# A nanobody against a GIY-YIG domain protein

The surface this nanobody covers combines a stretch of β-strand, a nearby helix and both ends of the target's chain. The target is a GIY-YIG domain-containing protein from candidate phyla bacteria.

Target sequence: MYFVYLILCKDKSIYTGITTDVKRRFAEHQAGKGGHYTRAKKVVKVLYSEPQKTRGQALKREAEIKRWSRKEKLALAKADKNYE

Starting nanobody: QVQLVESGGGLVQAGDSLRLSCAASGRTSGTYAAGWFRQALGKEREFVAVIRLAIGKTYYTDSVKGRFTISRDNAKNTVYLQMNSLKPEDTAVYYCARPGRRNVYNLVTPEDYDYWGQGTQVTVSS

A model of the two together, with the target as the first chain:
């Protein structure tokens, strides 16, 4: 099982990625081991994650979300947390 | 901040069904998911099921897929676990749990959750 996730960075940008373990991957980003983008920007928190059955499905979903505006990415994370 | 109370446990025979309930009270704002875990005697607490409360997405451990269904009634702040085709191997204390207002992780380990109920015993005899 794969997860597509959104990370909020200190400069307010949103990084999109996939992983099998969101907590481990976020710790890697925090330690500067998450690649160029998140090494250049400090990560703050995981805004959103969703499960995908296969890596191929996760990659497809990741590519879709990466084309979205920051506003659209925030709307997805907010919709998940609008319980209340 | 949030208090969770499980109910619906009991002694049943293999093949029977039970429905567990988890009522939430107190500060429920920001608790975006609800999970069920179980702990058999002498074993570690293990993941059973999770639901995203706003969007209804669910995930189950493999051993309960097709037999157990997690659901929610957001108006009542209550989450359910419908357990069908029960087996002796399902015997455990069942706990409901909710994460705090933090990172949105996999939600499949106890460490991903901040608030826990007291547990309800489910015993399945052969």
């Amino acid at each position: 099982m794969y997860f597509v996730y959104l990370i909020l960075c200190k400069d307010k940008s949103i990084y999109t990625g996939i992983t099998t373990d969101v907590k481990r991957r976020f710790a890697e980003h925090q330690a500067g081991k998450g690649g160029h983008y998140t090494r250049a920007k400090k990560v703050v928190k995981v805004l959103y994650s969703e499960p995908q059955k296969t890596r191929g499905q996760a990659l497809k979903r990741e590519a879709e979300i990466k084309r979205w505006s920051r506003k659209e990415k925030l709307a997805l994370a907010k919709a998940d947390k609008n319980y209340e | 901040q949030v208090q969770l109370v499980e109910s619906g446990g009991g002694l049943v025979q293999a093949g029977d069904s039970l429905r567990l309930s988890c009522a939430a009270s107190g500060r429920t704002s920001g608790t975006y998911a609800a999970g069920w875990f179980r702990q058999a005697l002498g074993k570690e607490r293990e993941f059973v099921a999770v639901i995203r409360l706003a969007i209804g997405k669910t995930y189950y451990t493999d051993s309960v897929k097709g037999r157990f269904t997690i659901s929610r009634d957001n108006a009542k702040n209550t989450v359910y676990l419908q357990m069908n085709s029960l087996k002796p191997e399902d015997t455990a204390v069942y706990y409901c749990a909710r994460p705090g207002r933090r990172n949105v992780y996999n939600l499949v380990t106890p460490e991903d959750y901040d608030y826990w109920g007291q547990g309800t015993q489910v015993t399945v005899s052969s």

Numbering runs sequentially along each chain, not by an antibody scheme. All structures and binding outcomes here come from prediction, not experiment. Every edit is in the nanobody, and each variant is compared with the reference, the best design up to that point.

## CDR2 and CDR3 along the target's tail and strand

Ala54 in CDR2 rests against the target's Asp80 and Tyr83. What is the expected binding outcome of A54G?

Result: Likely impaired relative to the reference. The variant cannot be placed reliably on the target. Glycine removes a methyl group and loosens the backbone, and either change could unsettle this contact.

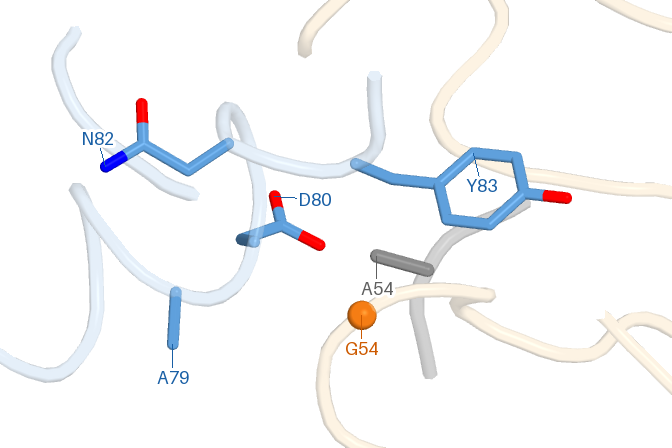
A54G near the target's Asp80 and Tyr83, with the old side chain gray, the new one orange and target residues blue. In every panel, a dashed line is a polar contact in that particular model; the discussion ignores those that don't recur across predictions.

Asn103 in CDR3 touches the target's Lys45 and Val46 and hydrogen bonds to the Val46 backbone. Is the N103Y variant predicted to bind more strongly?

Result: No, it appears to bind far more weakly, and its position is uncertain. A bulky ring probably cannot reproduce the short amide's bond to the strand.

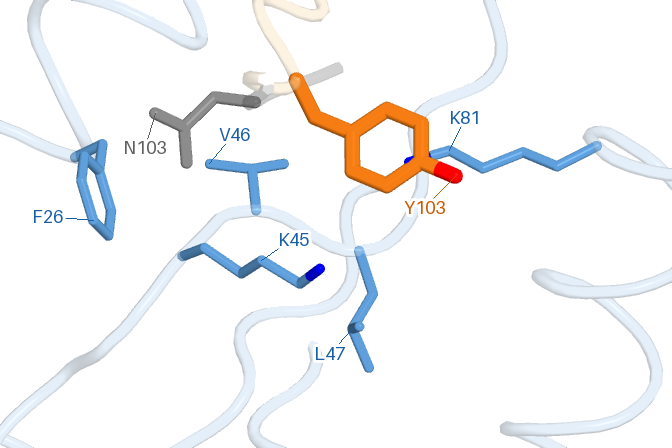
N103Y laid onto the reference pose, near the target's Lys45 and Val46.

Ile55 in CDR2 leans on the target's Asp80, while Val108 in CDR3 makes no lasting contact. Does I55T + V108I improve predicted recognition?

Result: No, predicted recognition worsens sharply, with no dependable binding arrangement. Threonine offers less nonpolar surface and the added bulk at 108 may disturb CDR3, but the effects cannot be separated.

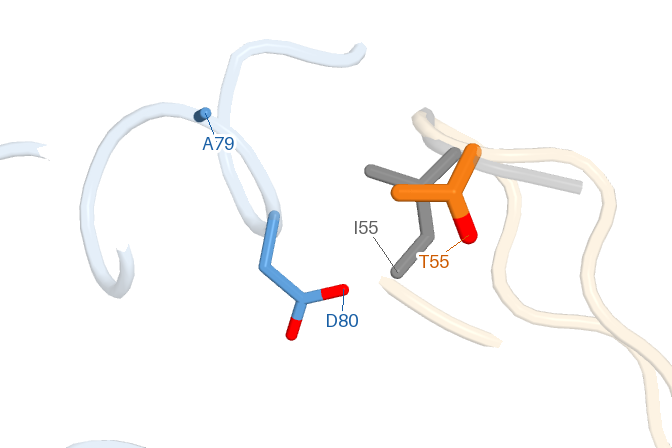
I55T laid onto the reference pose, beside the target's Ala79 and Asp80.

Gly100 in CDR3 has no steady contact with the target. Is the G100L variant expected to bind worse?

Result: Yes, worse in the prediction, which leaves its placement unresolved. Contacts do not explain this, though the loop may need glycine's flexibility or small size.

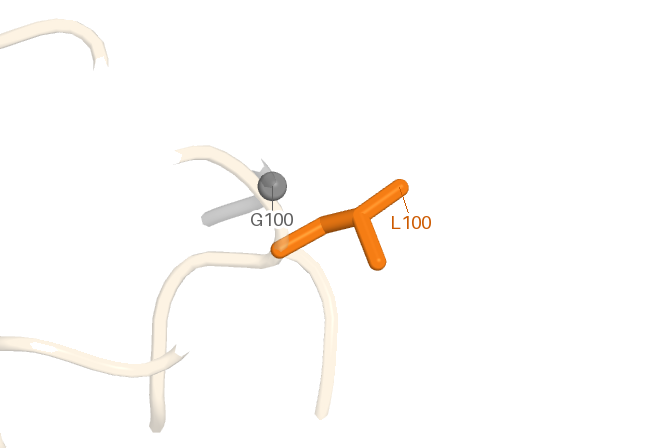
G100L, with no target residue close enough to be drawn.

## The patch at the target's amino terminus

Tyr59 in CDR2 lies against the target's Met1. What binding outcome is expected for Y59W?

Result: Likely much improved relative to the reference. Trp59 keeps Met1 and also reaches the target's Phe3 and Pro51. The larger ring seems to cover this hydrophobic patch more fully, outweighing a lost salt bridge between the nanobody's Lys57 and the target's Glu50. Y59W is carried forward into the reference.

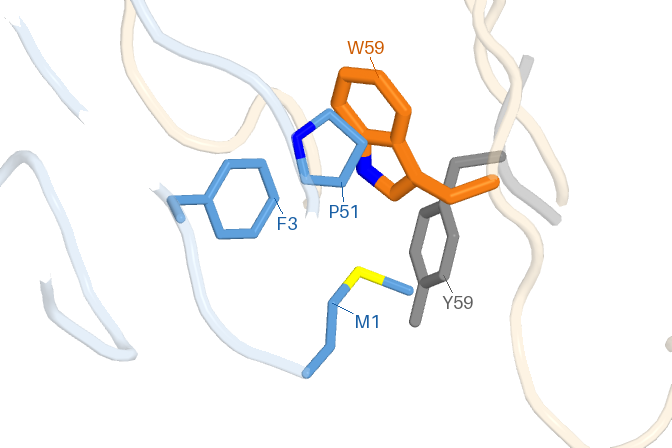
Y59W with the target's Met1, Phe3 and Pro51.

## The CDR3 tip and the rim of the interface

Val104 in CDR3 forms backbone hydrogen bonds with the target's Val46 and Ser49 and touches Leu47 and Tyr48. Its neighbor Tyr105 sits against the target's Val22, Lys23, Phe26 and Val46. Is V104N + Y105F predicted to bind more strongly?

Result: No, it appears to bind much more weakly. Phe105 keeps the same partners, and Asn104 hydrogen bonds to the backbone of Val46 and Leu47. However, the backbone-to-backbone bond with Val46 disappears, as do Asn103's contacts with Lys45 and Val46. Disturbed strand pairing is a plausible cause, though neither edit is tested alone.

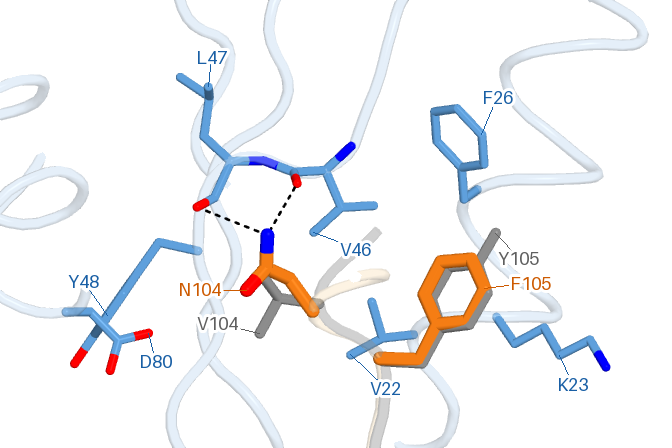
V104N + Y105F with the target's Val22, Lys23, Phe26, Val46, Leu47 and Tyr48.

Thr31 in CDR1 only grazes the target's Tyr83, whereas Val104 pairs with the strand at Val46. Does T31V + V104P give better predicted recognition?

Result: No, predicted recognition falls steeply, and no trustworthy complex emerges. Proline lacks a backbone NH and restricts the loop, which could break the pairing. T31V may also contribute.

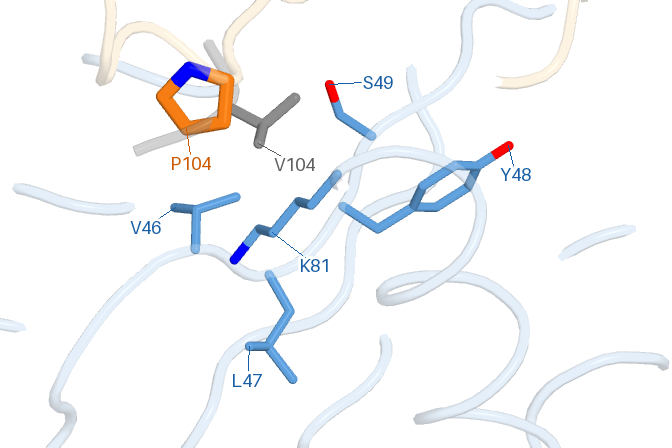
V104P beside the target's strand from Val46 to Ser49.

Asn106 in CDR3 nestles against the target's Phe3 and Val22 and hydrogen bonds to the backbone of Thr20 and Val22. Is N106R expected to bind worse?

Result: Yes, it is predicted to be far worse, with no clear docking position. Arginine is probably too long for a site where a compact amide meets the backbone.

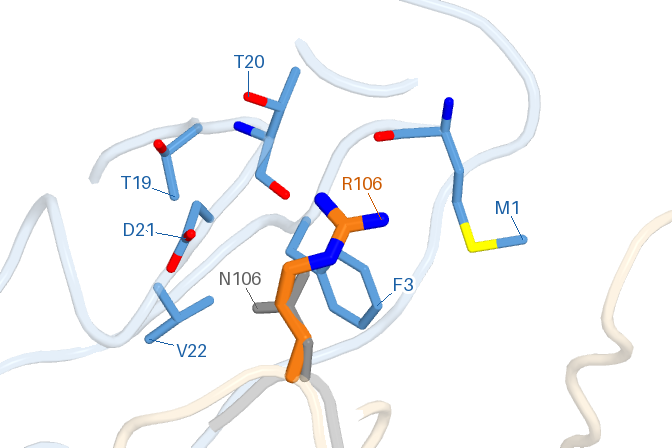
N106R laid onto the reference pose, near the target's Phe3, Thr20 and Val22.

Thr31 makes only its glancing contact with the target's Tyr83. What is the expected outcome of T31I on its own?

Result: Likely severely impaired relative to the reference. Ile31 still only brushes Tyr83. The nanobody's Arg52 gains contact with the target's Asp80, but Asn103 and Val104 lose their hydrogen bonds to Val46, and Asn103 leaves Lys45. Local contacts do not explain the drop; a nonpolar residue here may shift the loops indirectly.

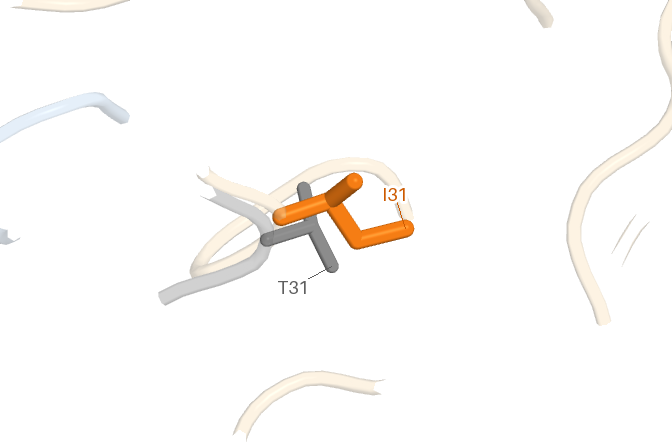
T31I, with no target residue near enough to be drawn.

Asn106 bonds to the backbone of the target's Thr20 and Val22. Is the N106T variant predicted to bind more strongly?

Result: No, it appears to bind more weakly. Thr106 still touches Phe3 and Val22 but makes neither hydrogen bond, suggesting that fitting the space is not enough. Elsewhere, despite small gains at the target's Ala79 and Asp80, Trp59 loses Phe3 and the nanobody's Lys57 approaches the like-charged Arg61 of the target.

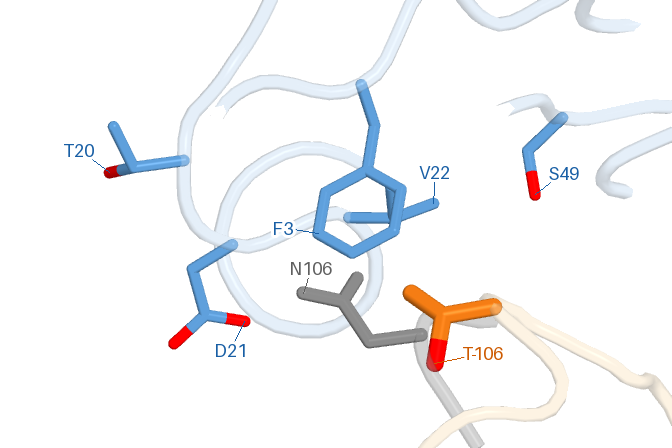
N106T with the target's Phe3, Thr20 and Val22.

Tyr32 in CDR1 contacts the target's Lys81, and Ala54 meets Asp80 and Tyr83. Does Y32H + A54K improve predicted recognition?

Result: No, predicted recognition is much poorer, and the variant finds no convincing placement. Lysine might complement Asp80 in charge yet be too large for the space, while histidine offers Lys81 a smaller ring. Either edit could be responsible.

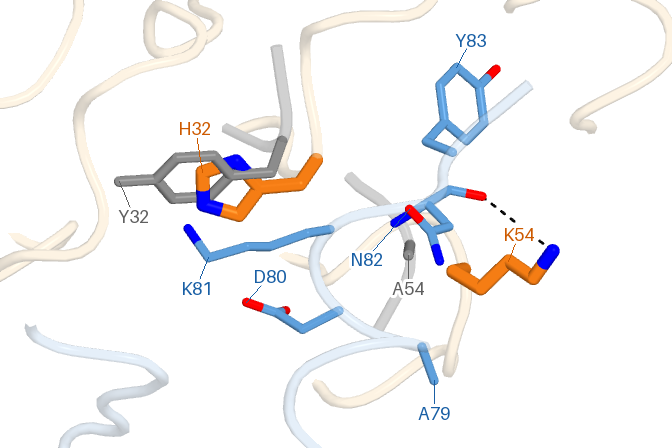
Y32H + A54K near the target's Asp80, Lys81 and Tyr83.

## Aromatic and polar contacts in CDR2 and CDR3

Leu53 in CDR2 touches the target's Tyr83, and Tyr105 covers Val22, Lys23, Phe26 and Val46. Is L53F + Y105W expected to bind worse?

Result: No, it is predicted to bind better. Phe53 reaches Glu84 as well as Tyr83, and Trp105 keeps the same partners. Nearby, Ile55 moves from the target's Asp80 to Glu50, Lys57 moves from Glu50 to Pro51, and framework Lys76 meets Tyr83, while Val104 loses Leu47. Broader rings may fill both sites more fully, but the credit cannot be divided. Both edits join Y59W in the reference.

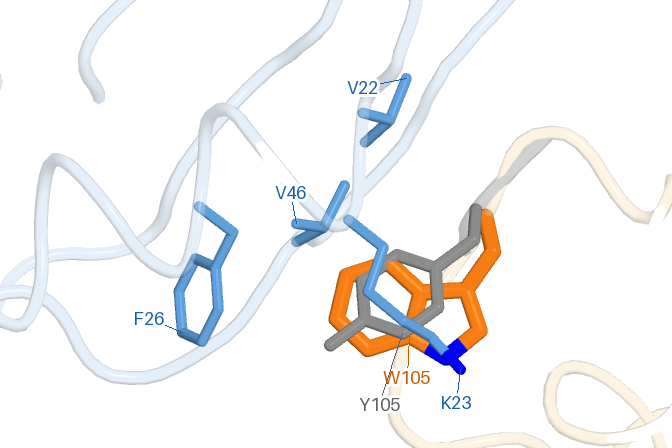
Y105W with the target's Val22, Lys23, Phe26 and Val46.

Asn103 bonds to the target's backbone at Val46, and Asn106 does so at Thr20 and Val22. What binding outcome is expected for N103R + N106R?

Result: Likely greatly impaired relative to the reference, with no reliable pose. N106R alone already fares badly, so this pair says little about Arg103.

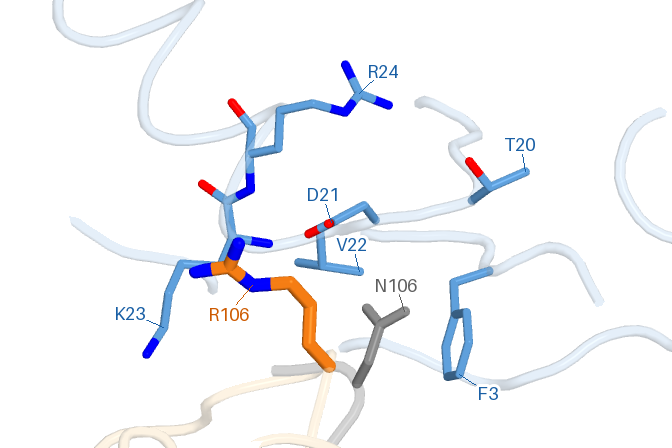
N106R laid onto the reference pose, near the target's Thr20, Val22, Lys23 and Arg24.

Arg52 in CDR2 forms a salt bridge with the target's Asp80 and a hydrogen bond to the Ser49 backbone. Phe53 lies against Tyr83 and Glu84. Is R52S + F53H predicted to bind more strongly?

Result: No, it appears to bind far more weakly, and its orientation is uncertain. Serine has neither arginine's charge nor its reach, and histidine is more polar than phenylalanine. Both changes may matter.

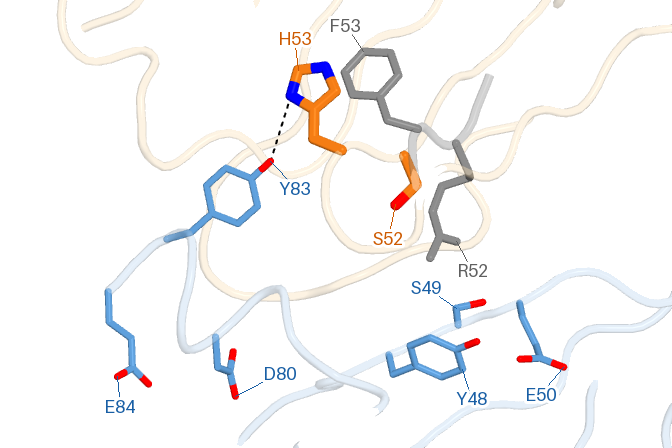
R52S + F53H near the target's Ser49, Asp80, Tyr83 and Glu84.

Asn106 lies beside the target's Phe3 and Val22, bonded to the nearby backbone. Does N106Y improve predicted recognition?

Result: No, predicted recognition worsens greatly, without a credible binding position. Together with arginine and threonine, tyrosine suggests that this site needs both asparagine's size and its amide.

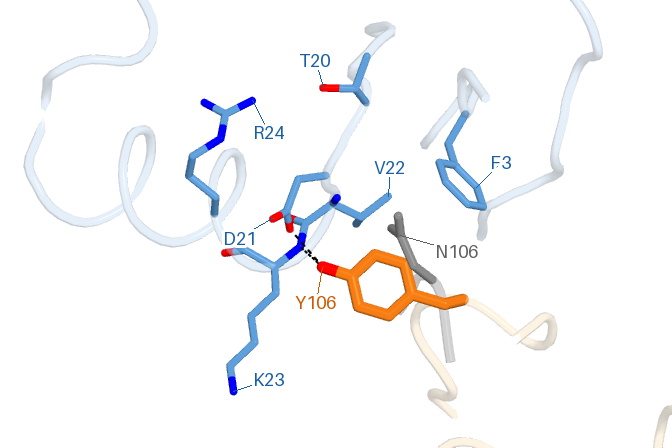
N106Y near the target's Phe3, Thr20 and Val22.

Phe53 rests on the target's Tyr83 and Glu84. Is the F53G variant expected to bind worse?

Result: Yes, far worse by prediction, and it cannot be positioned with confidence. Glycine leaves nothing to cover Tyr83 and may loosen CDR2. This supports a substantial side chain here, without showing that phenylalanine beats leucine.

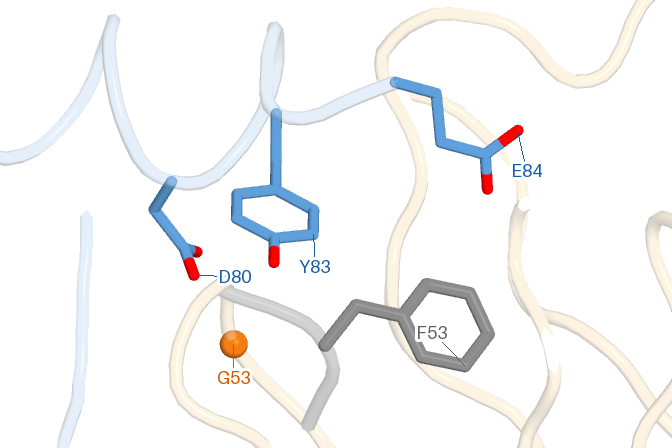
F53G laid onto the reference pose, near the target's Asp80, Tyr83 and Glu84.

## The whole interface

The best design overall carries L53F + Y59W + Y105W. It is predicted to bind far better than the starting nanobody, with a confidently modelled interface.

Final nanobody: QVQLVESGGGLVQAGDSLRLSCAASGRTSGTYAAGWFRQALGKEREFVAVIRFAIGKTWYTDSVKGRFTISRDNAKNTVYLQMNSLKPEDTAVYYCARPGRRNVWNLVTPEDYDYWGQGTQVTVSS

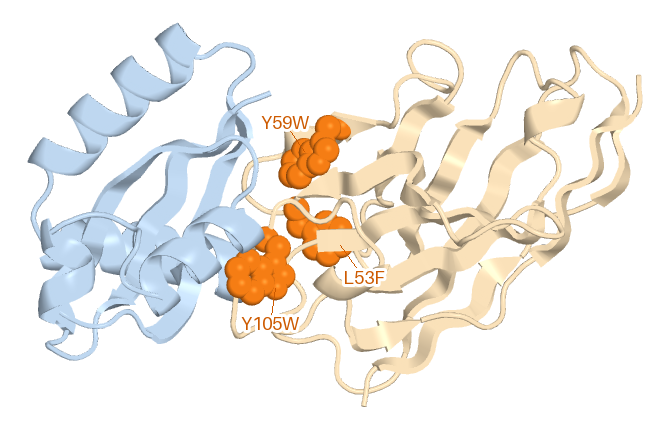
The final complex, with the target pale blue, the nanobody pale orange and the side chains that differ from the start as orange spheres.

The predictions favor broad aromatic side chains on the target's nonpolar patches. The clearest case is Trp59 over Met1, Phe3 and Pro51. Phe53 against Tyr83 and Trp105 against Val22, Lys23, Phe26 and Val46 are favored as a pair.

They also favor keeping CDR3's hydrogen bonds to the target's backbone: Asn103 to Val46, Val104 to Val46 and Ser49, and Asn106 to Thr20 and Val22. Charge complements these contacts. In the final model, the nanobody's Arg52 pairs with the target's Asp80, Arg72 and Arg98 with Glu84, and Asp112 with Lys23, though none of these salt bridges is tested in isolation.

Finally, the predictions favor retaining the small Ala54, the flexible Gly100 and the polar Thr31, which hydrogen bonds to the target's Glu84 in the final model. They argue against bulky residues at 103, replacing Asn106, stripping the side chain from 53, and any edit that disturbs CDR3's pairing with the target's strand.